Substitutions in a nanobody against a DUF732 protein

The starting design was a nanobody that lay against a mostly helical surface of a DUF732 domain-containing protein from Ornithinimicrobium.

Target: MNQAAVDQVAESSAAPLPADDAAVTTVAGSPEERYLASVRRMAAAEGKPDEQLLFIGNDVCTKLDEGTTIGELALRAQTVEGTDEQELAASQIVVAIYTLCPEQLPALAEFTEEQAAEQTN

Starting nanobody: EVQLQASGGGLVQAGGSLRLSCAASRSFFFILIAGWYRQAPGKQRELVASITIEGRTNYPDSVKGRFAISRDNAENTVYLQMNSLKPEDTAVYYCNTYSFTGKSFWGQGTQVTVSS

A model of the two together, with the target as the first chain:
Amino acid sequence: MNQAAVDQVAESSAAPLPADDAAVTTVAGSPEERYLASVRRMAAAEGKPDEQLLFIGNDVCTKLDEGTTIGELALRAQTVEGTDEQELAASQIVVAIYTLCPEQLPALAEFTEEQAAEQTN
Amino acid sequence: EVQLQASGGGLVQAGGSLRLSCAASRSFFFILIAGWYRQAPGKQRELVASITIEGRTNYPDSVKGRFAISRDNAENTVYLQMNSLKPEDTAVYYCNTYSFTGKSFWGQGTQVTVSS
Repeated sequence: MNQAAVDQVAESSAAPLPADDAAVTTVAGSPEERYLASVRRMAAAEGKPDEQLLFIGNDVCTKLDEGTTIGELALRAQTVEGTDEQELAASQIVVAIYTLCPEQLPALAEFTEEQAAEQTN
Repeated sequence: EVQLQASGGGLVQAGGSLRLSCAASRSFFFILIAGWYRQAPGKQRELVASITIEGRTNYPDSVKGRFAISRDNAENTVYLQMNSLKPEDTAVYYCNTYSFTGKSFWGQGTQVTVSS
């Protein structure tokens, strides 16, 4: 499933799908809209303002651009207290990469492959 | 805690198809890797499909071209489409996920039986 669609003209150019597939237009949106929609599925996001959630997502992208590794972010998420809060922190990292800074997707893929190799052993 | 519910198993004739589902009790957005394993009586459990959060898949030669894994993060579900089934595919199938938080979760098995 690909969440990181780069469709910056979705509203100005009608969706190419048949008319009875209008649900596709509901998945279109700016990177920030897609980020928020995904992150708000986490229980701990309830009650937090959009600006707070976006600040964290943008901060993830800034840290990665400045050289923080995905592994370091994963370790920080693991120290968050509370299961719901930990899951939100992890989701904000992953979703930010998919939506706000997709240029970091190769780094996420490399991290994931390293984790996959450990799981099969 | 994430809980995984595997379903979709059953009895099918050789050459047939089944689609397994693995639904998570919580959002999948922190799941880095999802996979399906199978175990036949007297055999070791083996990986039959894995998918990363990026959508990269991996299959052993025994199922490549016949099985397809996919994930739907909005539905918190991982699927295994099994086509061209053979009696050798008879096993209990288990789903597994590995999260960004370093935790691994296993579903209960679902039985797949392929008759000749």

Numbering runs sequentially along each chain, not by an antibody scheme. In CDR1, Arg26 formed salt bridges with target Asp84 and Glu87, and nonpolar side chains packed alongside. CDR2 reached target Tyr98, Thr112 and Glu113, while CDR3 set Phe100 among hydrophobic target residues.

All structures and binding changes here were computed, not measured. Each mutant was built on and compared with the reference, the best design up to that point.

1. F30K and I33Q altered CDR1, where Phe30 had packed on target Met42, Glu87 and Ala90, and Ile33 on target Thr112, Gln115 and Ala116. In predicted binding, the mutant fell far short of the reference. No reliable pose emerged. Making both nonpolar residues polar probably weakened the packing, though their effects could not be separated.

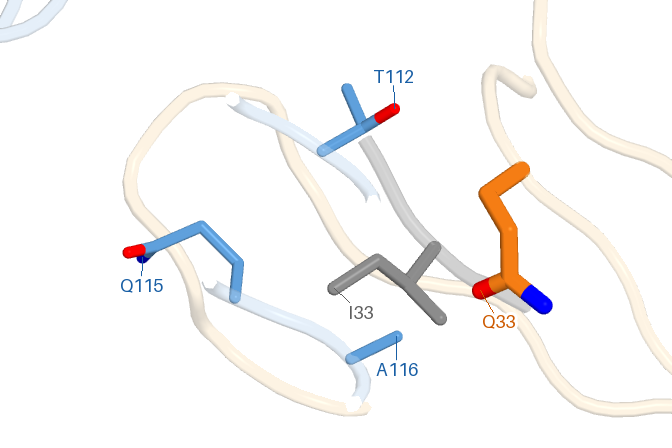
I33Q beside target Thr112, Gln115 and Ala116, with the old side chain gray, the new one orange and target residues blue. Throughout, dashed lines are the polar contacts of just the one model drawn; a bond that most other predictions lack is treated as absent in the text.

2. F29P replaced a CDR1 ring that had rested on target Ser38, Arg41 and Val95. The prediction marked it as probably neutral, and the reference stayed. The binder adopted a different pose, with Pro29 against target Glu87, suggesting that the aromatic ring was dispensable.

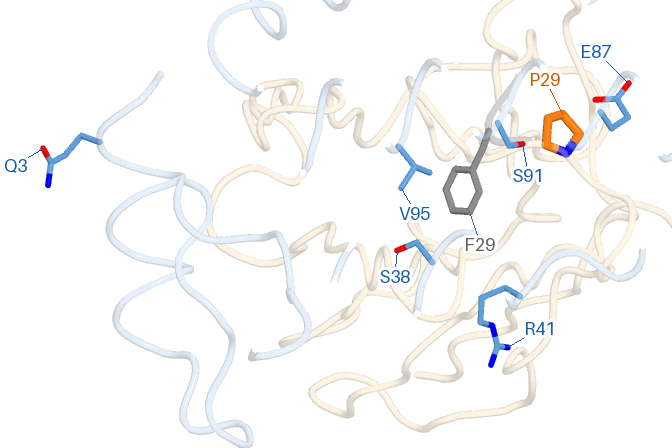
F29P with target Ser38, Arg41, Glu87 and Val95.

3. F100V shrank the CDR3 residue that had touched target Ile70, Ala74, Ala90, Ile93, Val94 and Phe111. Carrying it, the binder was predicted to bind better, and it became the reference. Val100 retained target Ala90, Val94 and Phe111. Binder Leu32 gained target Thr112, and binder Thr101 traded packing on target Gln86 for Ala74 and Gln78. The smaller hydrophobic side chain may have let its neighbors settle closer.

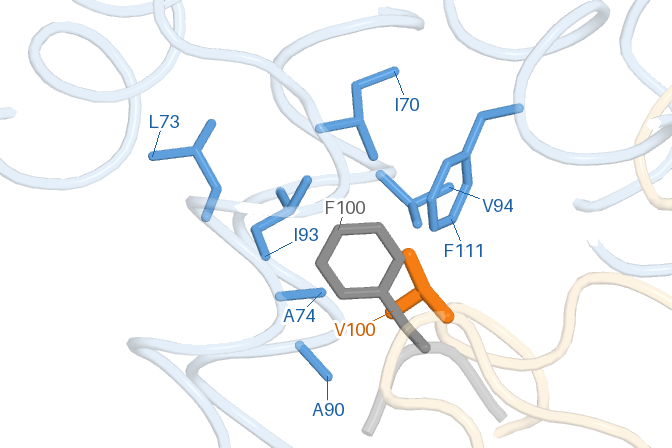
F100V among target Ile70, Ala90, Val94 and Phe111.

4. F29Q and V100W changed the CDR1 contact with target Ser38, Arg41 and Val95 and the CDR3 contact with target Ala90, Val94 and Phe111. Modelled binding was much weaker than the reference's. The complex could not be placed with confidence. Tryptophan may have crowded a site that had favored valine over phenylalanine, but the polar Gln29 could also have contributed.

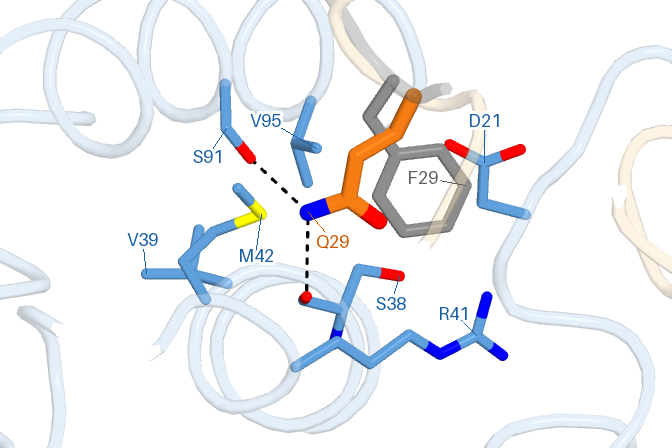
F29Q near target Ser38, Arg41 and Val95.

5. T52L and T101Q replaced CDR2 Thr52, which had packed on target Thr112, and CDR3 Thr101, which had touched target Ala74 and Gln78 and made a backbone hydrogen bond to the latter. Per the model, the pair probably lowered affinity sharply. With no dependable pose, contacts could not explain the loss or assign it to either substitution.

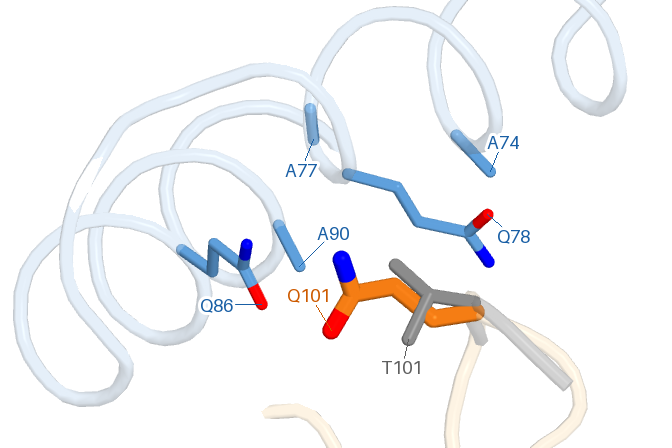
T101Q near target Ala74, Gln78 and Ala90.

6. T52S and R56N shortened the CDR2 residues that had packed on target Thr112 and formed a salt bridge with target Glu113, respectively. The mutant's predicted binding trailed the reference's. The pose shifted, Ser52 only grazed Thr112, and Asn56 found no lasting partner. A new hydrogen bond from binder Asn96 to target Gln119 apparently did not offset the lost packing and charge pairing.

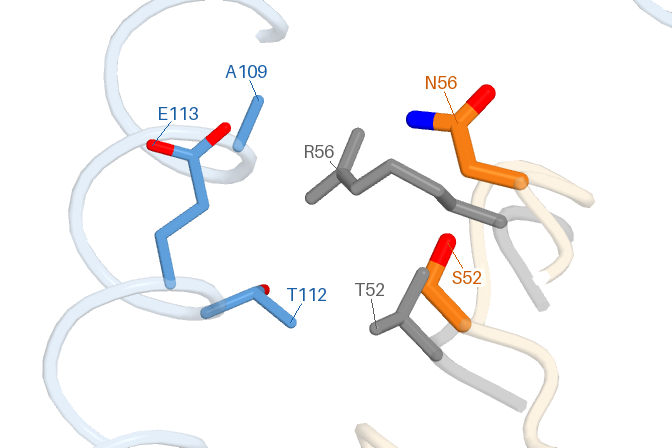
T52S and R56N with target Thr112 and Glu113.

7. T101L enlarged the CDR3 residue lying against target Ala74 and Gln78. The model read this as probably making no difference, and it was not kept. In a shifted pose, Leu101 preserved those contacts and the backbone hydrogen bond, and added target Gln86 and Ala90. The site seemed to tolerate a larger aliphatic group without rewarding it.

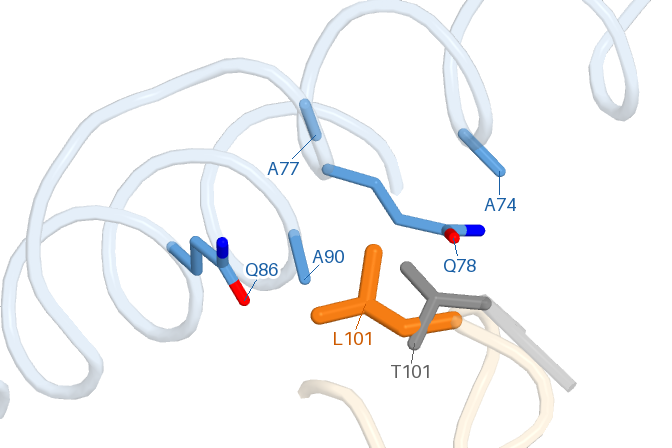
T101L with target Ala74, Gln78, Gln86 and Ala90.

8. R56L replaced the CDR2 arginine paired with target Glu113. With this substitution, the binder was expected to bind far worse than the reference. The pose moved, and Leu56 held no steady contact. Leucine lacks arginine's reach and positive charge, so this single change pointed to the salt bridge as an important anchor.

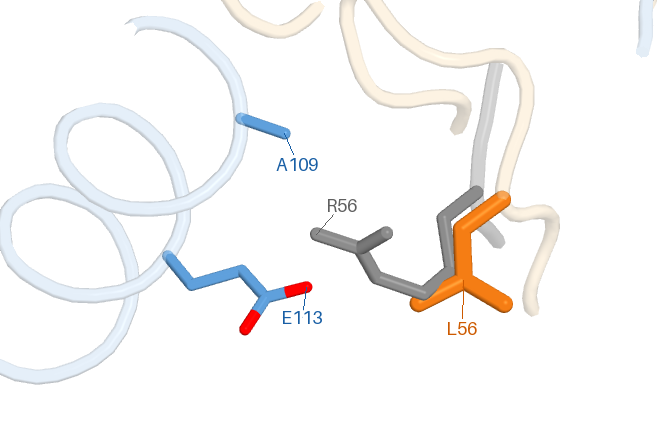
R56L near target Ala109 and Glu113.

9. I53T altered the CDR2 residue that had packed on the target's Tyr98 and made a backbone hydrogen bond to it. The mutant was predicted to bind less strongly than the reference. The binder shifted, leaving Thr53 in only faint contact with that tyrosine. Threonine is branched like isoleucine but shorter and more polar, and probably covered the ring less well.

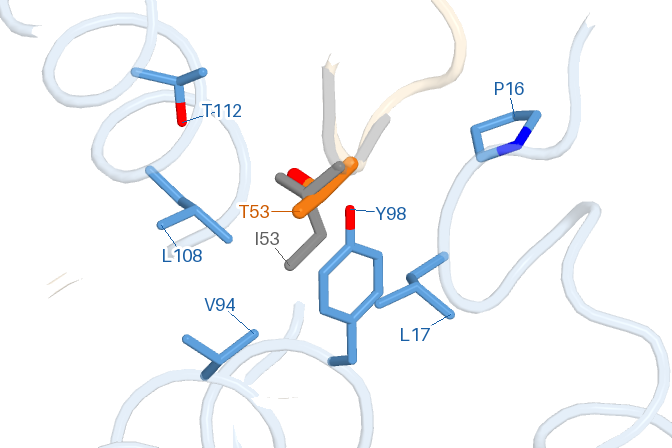
I53T with target Val94, Tyr98 and Leu108.

10. E54W put a large aromatic group in CDR2, where glutamate had packed on target Ala109. According to the model, it probably cut affinity severely. No trustworthy pose was found, so crowding by the rigid ring remained only a plausible explanation.

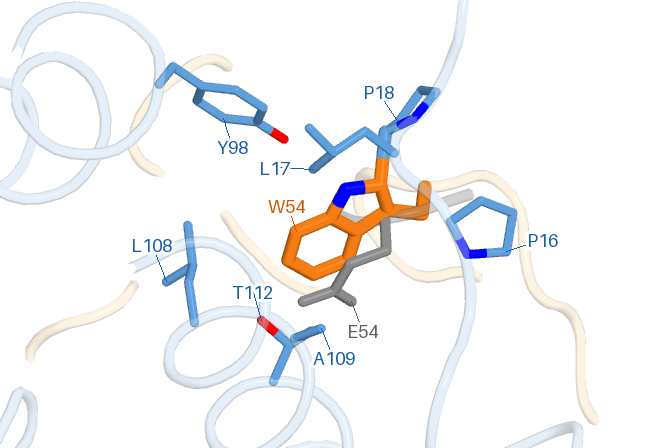
E54W near target Tyr98, Leu108 and Ala109.

11. G102L added a side chain at a CDR3 position that had made no steady target contact. Computed binding fell below the reference's. Leu102 reached target Phe111 and Gln115, but the pose shifted: binder Val100 lost Phe111, and binder Thr101 lost its packing on target Ala74 and Gln78. The new contacts seemed to come at the expense of more useful ones.

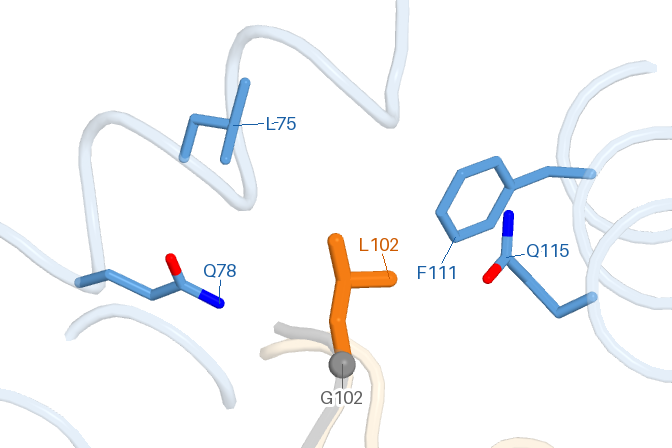
G102L beside target Gln78, Phe111 and Gln115.

12. E54T and R56F replaced the CDR2 residues touching target Ala109 and Glu113, respectively. The prediction was a probably weaker binder. Thr54 packed on target Leu108 and Ala109, while Phe56 had no stable partner. Loss of the salt bridge was the likely cause, as with R56L, although Thr54 was never tested alone.

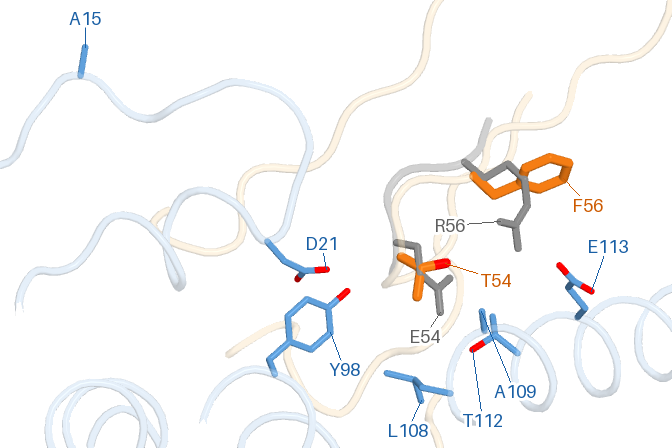
E54T and R56F with target Leu108, Ala109 and Glu113.

13. Y98V and G102Q both lay in CDR3. The binder's Tyr98 had hydrogen-bonded to target Gln115 and packed on it and Gln119, whereas Gly102 had lacked a steady contact. Carrying both, the binder was predicted to bind better, and it became the reference. Val98 only brushed Gln119, while Gln102 took over packing and hydrogen bonding with Gln115. An amide may have suited this polar partner better than leucine had, but neither substitution could be credited alone.

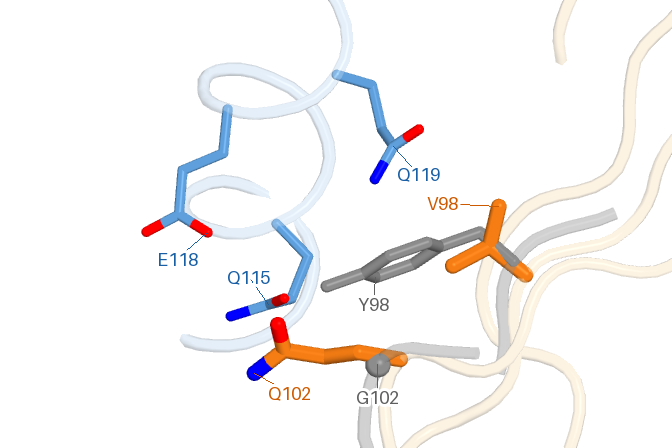
Y98V and G102Q with target Gln115 and Gln119.

14. F29V reduced the CDR1 side chain resting on target Ser38, Arg41 and Val95. Predicted binding was stronger than the reference's, and this mutant took its place. Val29 kept Val95 and gained target Asp20 and Ser91. Binder Ser27, Asn73 and Thr101 newly packed on target Arg41, Asp20 and Ala90, respectively. A compact side chain probably allowed a closer fit, though proline's neutral result suggested that small size alone was not enough.

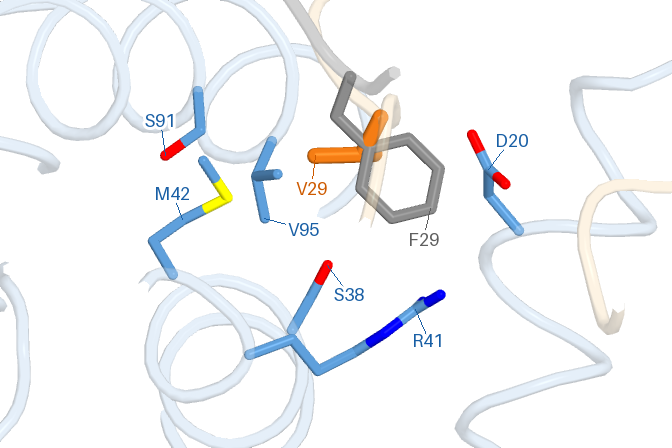
F29V with target Asp20, Arg41, Ser91 and Val95.

15. T101S removed a methyl group from the CDR3 residue packed on target Ala74, Gln78 and Ala90. Per the model, it probably lowered affinity greatly. Ser101 kept the backbone hydrogen bond to Gln78 and added a hydrogen bond to target Glu87, but lost its packing. The pose shifted, and despite new contacts by binder Phe30 and Ile33, binder Arg26 lost its salt bridge to Glu87. Since leucine had been tolerated, nonpolar bulk appeared to matter more here than the hydroxyl.

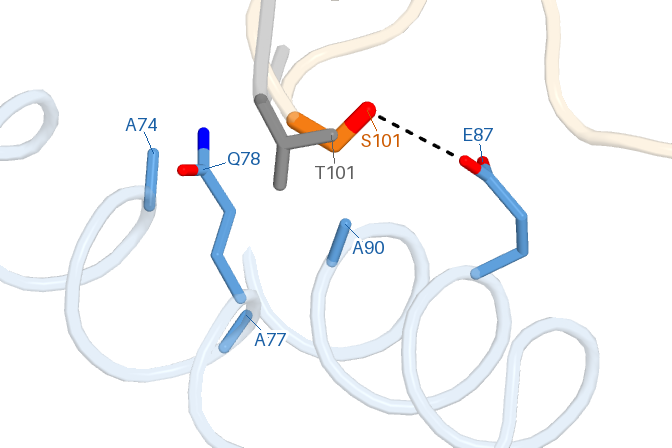
T101S with target Ala74, Gln78, Glu87 and Ala90.

16. I33N placed an amide in CDR1, where isoleucine had packed on target Gln115 and Ala116. In modelled binding, the mutant lagged far behind the reference. The binder took a different pose, with Asn33 scarcely reaching target Thr112. This suggested a need for nonpolar packing here, consistent with the earlier mutant containing I33Q.

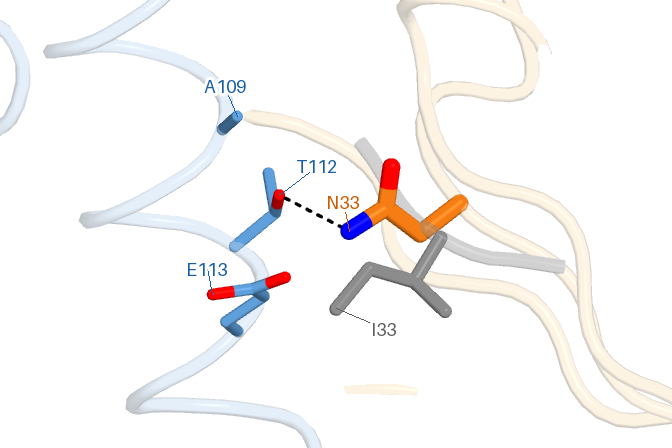
I33N near target Ala109, Thr112 and Glu113, with the old binder laid onto the new pose.

The best design was mutant 14, which carried F29V, Y98V, F100V and G102Q. It had a confidently modelled interface and was predicted to bind far better than the start.

Final nanobody: EVQLQASGGGLVQAGGSLRLSCAASRSFVFILIAGWYRQAPGKQRELVASITIEGRTNYPDSVKGRFAISRDNAENTVYLQMNSLKPEDTAVYYCNTVSVTQKSFWGQGTQVTVSS

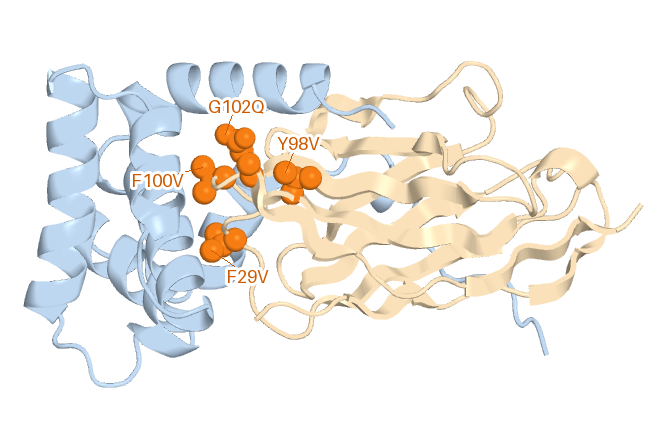
The final complex, with the target pale blue, the binder pale orange and side chains that differ from the start as orange spheres.

Against this target, the predictions favored compact hydrophobic side chains over phenylalanine at binder positions 29 and 100, facing target Val95 and the Ala90, Val94 and Phe111 patch, respectively. They favored isoleucine at 33 and 53, threonine or leucine at 101, and Arg56 opposite target Glu113. Gln102 against target Gln115 was favored in combination with Val98. Binder Arg26 and Phe30 also stayed in the interface, though neither was tested alone. The changes to avoid, by these predictions, were smaller polar residues at 33, 53 or 101, loss of the positive charge at 56, tryptophan at 54 and possibly 100, and leucine at 102, where added contacts displaced existing ones.